# Antibody Fv variants against YbgF

The target is the Tol-pal system protein YbgF from Hyphomicrobiales, or possibly one domain of it.

Target sequence: MATLPPGGGPKDQYDLGYGYVLRKDYPLAEQTFRDFLRRYPGDRLALDAQYWLGESLFLQKNFREAADAFLVLTQKAGTNPKGADAFLRLGQSLAALNQKDMACASFAQVGARYPRASVNVKQAVEREQKRVHCL

The site is mostly helical and includes a short loop, with a mix of nonpolar, polar and charged side chains. The binder is an antibody Fv, numbered sequentially along each chain. Its residues are marked VH or VL, and unmarked residues belong to the target.

Starting design: VH: EVQLVESGGGLVQPGGSLKLSCAASGFTSIDDTINWVRQAPGKGLEWVARILNFIFNYDTYYADSVKDRFTISRDDSKNTAYLQMNNLKTEDTAVYYCAREAFLNPKQFEYWGQGTLVTVSS VL: QTVVTQEPSLTVSPGGTVTLTCGSSTGAVTEDNHPNWVQQKPGQAPRGLIGSTDKKFSGTPARFSGSLLGGKAALTLSGVQPEDEAEYYCLLYYGGIGVFGGGTKLTVL

A model of the two together, with the target as the first chain:
């Protein structure tokens, strides 16, 4: 059998997309991560790719598509800690879309589903809940 | 493009049971809120049941006329909603439609299926 | 028992303007009731036209507009076409529960 070099396909595509994030080329990052998810939906980096897709859309202020992307992440994350970040960003995207009740429901899911989320995420959730006047 | 297809309708005797399905295709948003709406022959529309999405823990709402007899549920892995109808009565005879509220447009009945007929008759 | 009330029937000439109304037995209709307008032609499934008072769905003709008017939800058709002959249902939400009106049969003569 011919040996294969370390790395390849999915990781190379992921690293390309993340490189665009670092350079703040969010349209190219978005395109690259969409392509990753189309090609490699079951890859171990798929949750991370979904997060950066949502983040690239969010930073472009494309809140409708960002909400869609983070919503997908919330459904696929299970116990993965990225689920907490996804609910936070989903809530922020929904708030930007003037969807207060939905935003508040998304923020509440962090505490309900991710009790071990980082202090930073929990504090951000509390700040967002106050800013949008959740109970 | 969103297509909603209801199935499971048919003829059933009073006191019987049926389970309706609403399958979505060409669209993978499992985050829609799903409603059942019925229309008795020659009559108007009647809202029946509503099931919220994952973010709202799949909370359910029912019209008083069906409460405790009907149960709405969903299986997001199949992109399908269900209406379990028990202890059916002749007044439950209707075409049953599913309708979806898009995730970002709550309480907006944009997408409708073509309906499935339920006839409750002795 | 909450009742949503619509005119049973209305008639309008082609090219005319007509306004359908939707009232609530609980008081004035507000944005919190999320008024929807649904069109149904004979033998067909219902079709959503407008949600949340005035938000047109994709494919809703420009001649349809929604508003709140005099404590009721209103659907206004300006420049009515013969194909607009249909039944029009209003849906109001009360919290998580929806209630349809009895429908308005619009005749275009």

Nothing here is measured; all structures and outcomes are computed.

## Design 1: VH I30Q and VH N57G

In the starting design, VH I30 rests against target Q75, and VH N57 hydrogen-bonds to target R113. For binding, the two changes presumably make this design inferior to the running best.

The variant cannot be placed reliably on the target. Losing either contact could matter, as could a more flexible loop with glycine, but the effects cannot be separated. Neither change is kept.

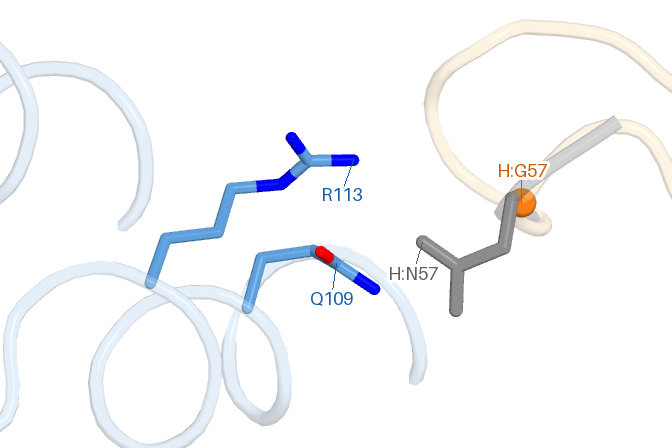
VH N57G near target Q109 and R113, with the old side chain gray, the new one orange and target residues blue. Only one of the repeated predictions is pictured each time, with dashes for its possible hydrogen bonds; the text goes by what most predictions agree on, which may be fewer bonds.

## Design 2: VH I55P and VH F56A

In CDR-H2, VH I55 contacts target L71 and A105, and its backbone hydrogen-bonds to Q109. VH F56 lies against M102 and A105. The predicted verdict on this variant: an impaired binder.

No dependable pose emerges. Proline may distort the loop, and alanine removes most of a nonpolar side chain, so either could be responsible. The starting design remains the running best.

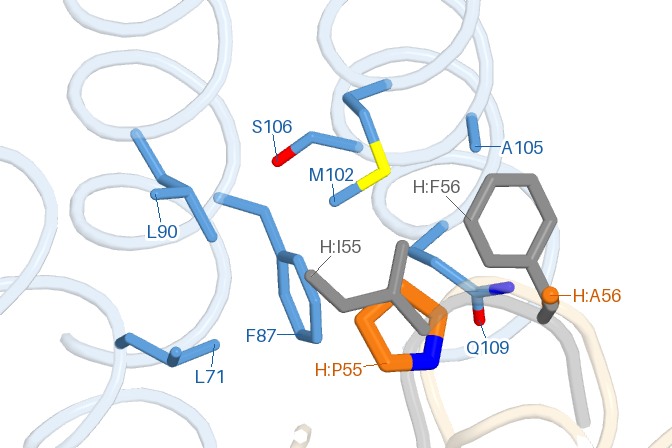
VH I55P and F56A, laid onto the earlier design's pose, with target L71, F87, M102, A105 and Q109.

## Design 3: VL G95D

VL G95, in CDR-L3, has no steady contact with the target. After the change, the complex is expected to hold about as well as before.

The aspartate finds no steady partner in this pose either, which probably explains the indifference. The change is set aside.

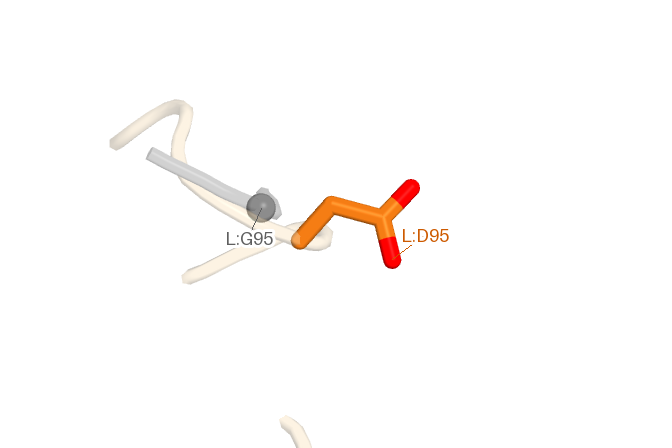
VL G95D, with no target residue close enough to be drawn.

## Design 4: VH F56I and VH N57Y

These changes replace the ring against target M102 and A105 and the amide bonded to R113. Applied together, they are predicted to be detrimental to binding.

The bound arrangement is too uncertain to assign contacts. Isoleucine may cover the surface less well than phenylalanine, or tyrosine may be too bulky for its position. Both are dropped.

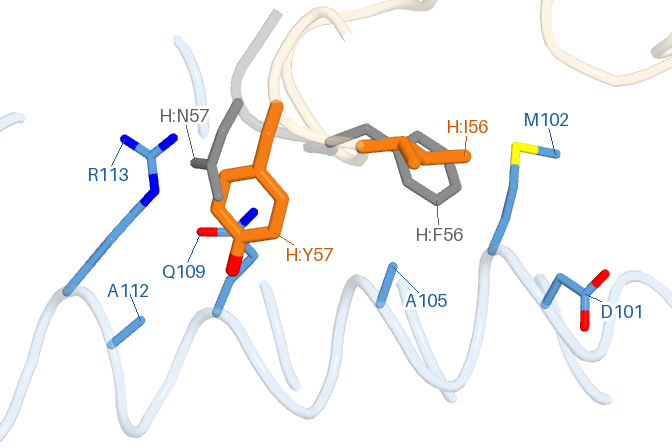
VH F56I and N57Y near target M102, A105, Q109 and R113.

## Design 5: VH F54D

VH F54, in CDR-H2, sits against target T74, Q75, F87 and R113, with a backbone hydrogen bond to R113. With VH F54D, the binder likely ranks far above the running best.

The aspartate retains only the backbone bond, and the pose shifts. VH R50 gains a salt bridge to target D101. VH I55 moves onto Q75 and F87, giving up A105 and Q109, while VH N57 loses its bond to R113. Despite its contacts, the bulky ring may have kept the Fv from a better overall fit. This design becomes the running best.

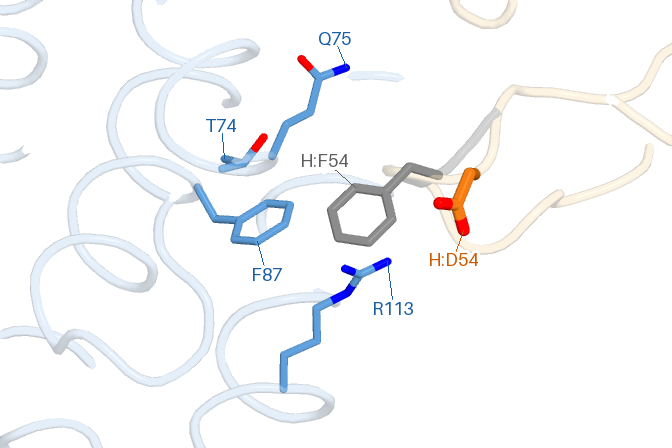
VH F54D with target T74, Q75, F87 and R113.

## Design 6: VL G95D

In the shifted pose, VL G95 just grazes target D101. Aspartate here presumably makes the binder superior to the running best.

VL D95 forms a salt bridge with target K100. The same change made no difference in design 3, so the new pose probably brings the lysine within reach. The value of a charge depends on where the rest of the interface places it. The change is carried forward.

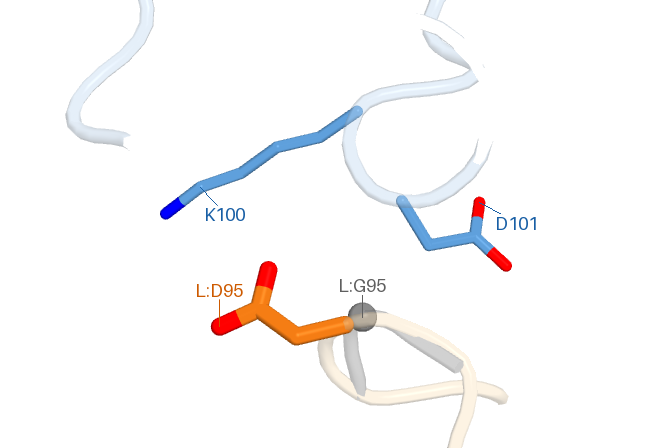
VL G95D with target K100 and D101.

## Design 7: VH I30T and VH N53M

Neither VH I30 in CDR-H1 nor VH N53 in CDR-H2 steadily touches the target in the running best. The computed verdict on this pair: an improved binder.

VH M53 settles against target L71, while VH T30 makes no lasting contact. Elsewhere, VH F103 picks up L94, and VH I55 leaves T74 and Q75. Methionine extending the nonpolar interface is a plausible reason, although neither change is tested alone. Both are kept.

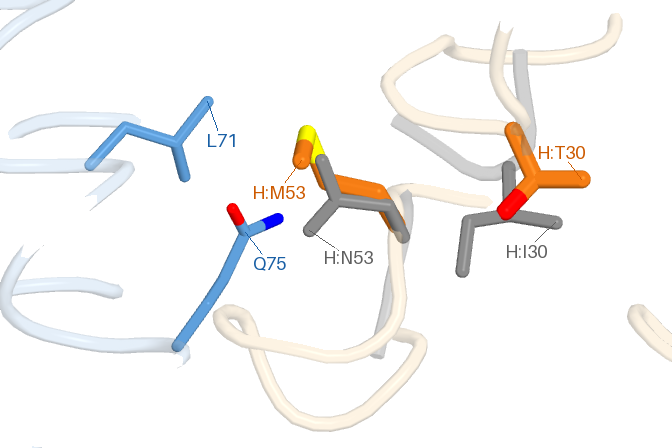
VH N53M and I30T with target L71 and Q75.

## Design 8: VL H34L

VL H34, in CDR-L1, leans on N98 in the target's loop and hydrogen-bonds to its backbone. Owing to VL H34L, the modelled complex weakens greatly.

Leucine only brushes N98 and Q99. Other contacts go too: VH M53 with L71, VH P106 with M102, and the hydrogen bond from VH K107 to Q99. Close packing here may steady the wider interface. Histidine stays.

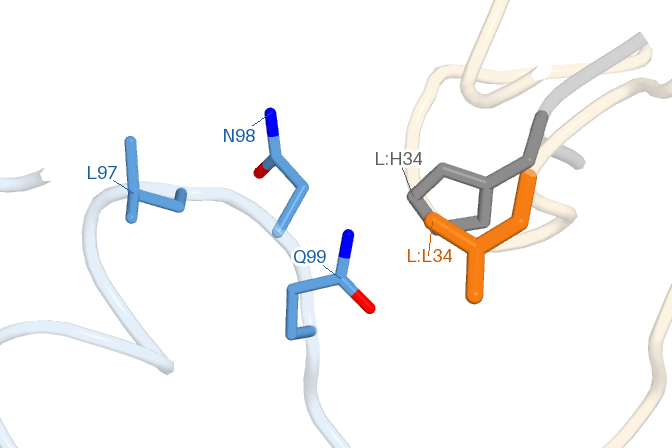
VL H34L with target L97, N98 and Q99.

## Design 9: VL H34F

The same histidine, packed and bonded to target N98, now becomes phenylalanine. This change is predicted to be neutral for binding.

VL F34 lacks the hydrogen bond but lies against both N98 and Q99. Taken with the leucine result, this suggests that a flat ring matters more than the bond or hydrophobicity alone. The running best is unchanged.

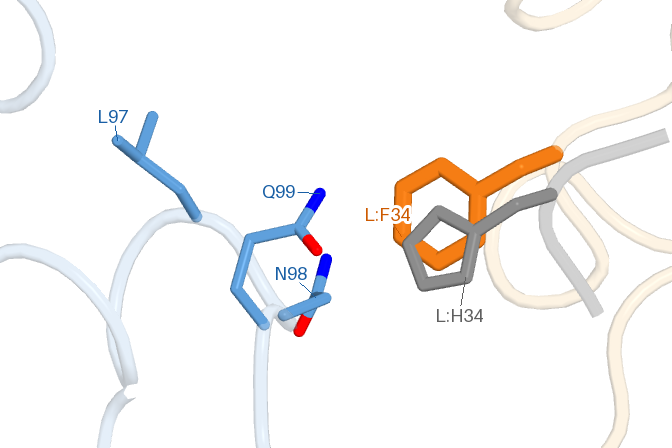
VL H34F with target L97, N98 and Q99.

## Design 10: VH F56E and VH F103E

VH F56 now covers target L90, L94, M102, A105 and S106. VH F103, in CDR-H3, covers A67, L71, L90, L94 and M102. With both changed to glutamate, the binder likely ranks far below the running best.

No trustworthy pose is found. Burying carboxylates on this largely nonpolar patch would strip away their water with little in return, a probable cause that cannot be divided between the changes. Both rings are retained.

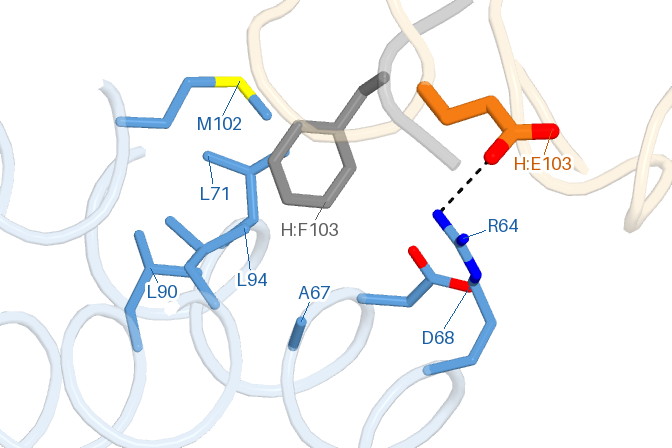
VH F103E near target A67, L71, L90, L94 and M102.

## Design 11: VH D54N

VH D54 meets the target through a backbone hydrogen bond to R113. Asparagine presumably leaves the binder on par with the running best.

The bond persists with this neutral side chain of similar size. The gain in design 5 therefore seems to come from replacing the ring with something small and polar, with little owed to charge. Aspartate stays.

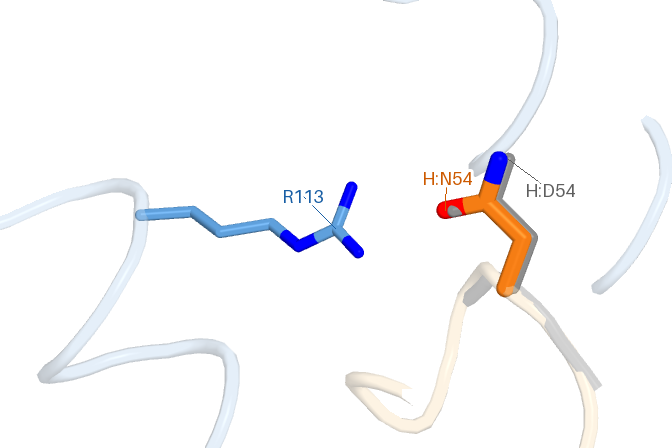
VH D54N with target R113.

## Design 12: VH I55L and VH L104D

VH I55 touches target L71 and F87. VH L104, in CDR-H3, lies along R64 and D68 and makes a backbone hydrogen bond to R64. The predicted verdict: a severely impaired binder.

VH L55 keeps its contacts and adds Q75, whereas VH D104 loses the bond and hardly reaches R64 or D68. This points toward the aspartate, which offers less packing surface and may be repelled by D68, though the pairing prevents firm blame. Neither change is kept.

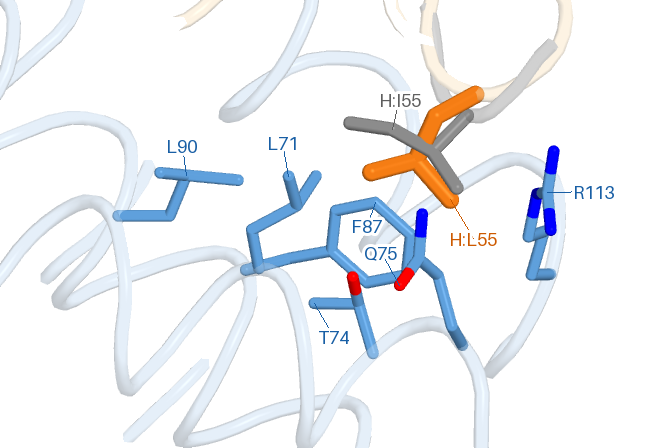
VH I55L near target L71, Q75 and F87.

## Design 13: VH P106N

VH P106, in CDR-H3, nestles against target Q99 and M102. Owing to this change, the complex is expected to weaken.

Asparagine keeps both contacts and adds backbone and side-chain hydrogen bonds to Q99, but VH K107 loses its own bond to Q99. The new bonds may not repay that loss and the loss of proline's rigidity. Proline stays.

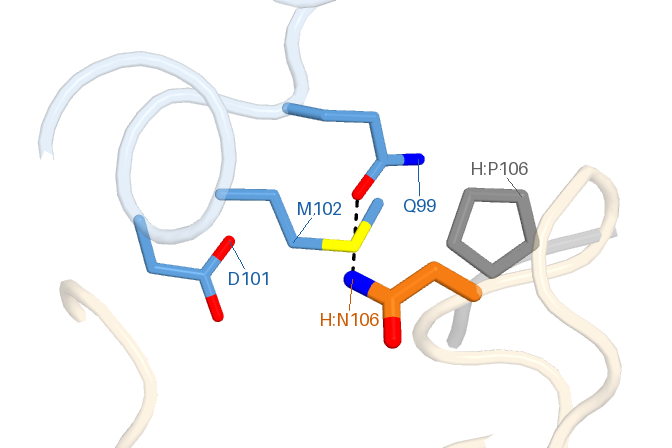
VH P106N with target Q99, D101 and M102.

## Design 14: VH R50H and VH P106T

VH R50, in CDR-H2, forms a salt bridge with target D101, and VH P106 contacts Q99 and M102. Applied to this binder, the changes are predicted to be highly detrimental to binding.

The shorter, mostly neutral histidine scarcely reaches D101. Threonine keeps proline's contacts and bonds to Q99, while VH K107 again loses that partner. The broken salt bridge and a looser loop may both contribute. Both changes are discarded.

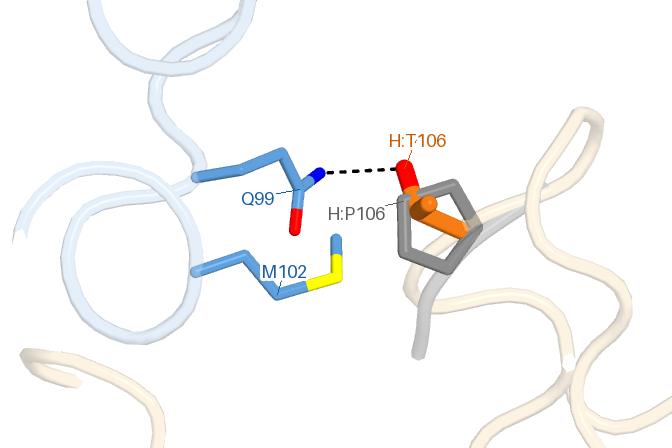
VH P106T with target Q99 and M102.

## The overall best and what the target wants

Design 7 is the overall best, carrying VH I30T, VH N53M, VH F54D and VL G95D. It is predicted to bind far better than the start, and its interface is modelled with confidence.

Final design: VH: EVQLVESGGGLVQPGGSLKLSCAASGFTSTDDTINWVRQAPGKGLEWVARILMDIFNYDTYYADSVKDRFTISRDDSKNTAYLQMNNLKTEDTAVYYCAREAFLNPKQFEYWGQGTLVTVSS VL: QTVVTQEPSLTVSPGGTVTLTCGSSTGAVTEDNHPNWVQQKPGQAPRGLIGSTDKKFSGTPARFSGSLLGGKAALTLSGVQPEDEAEYYCLLYYDGIGVFGGGTKLTVL

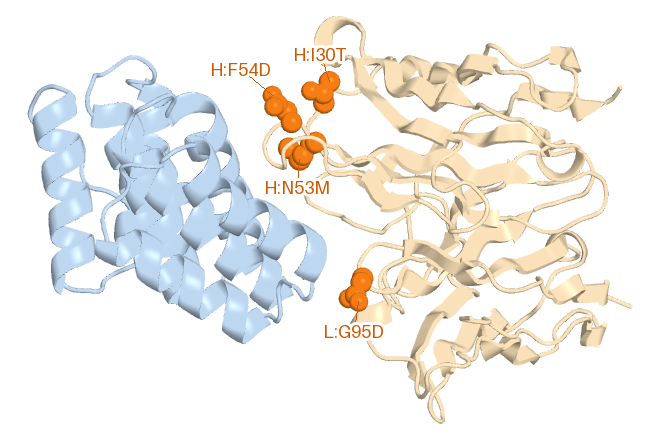
The whole final complex, with the target pale blue, the binder pale orange and side chains that differ from the start as orange spheres.

The predictions favor a nonpolar core, with aromatic VH F56 and VH F103 over target L90, L94 and M102, and VH M53 and VH I55 against L71. Around it, they favor matched charges: VH R50 and VH K107 with D101, and VL D95 with K100. Hydrogen bonds from VH D31 to Q75 and VH N105 to R64 line the edge, though neither position is varied.

They also favor a small polar residue at VH 54, a flat ring at VL 34, proline at VH 106 and probably leucine at VH 104. They weigh against phenylalanine at VH 54, acidic side chains on the nonpolar patch or beside target D68, and trading the CDR-H3 proline for extra hydrogen bonds.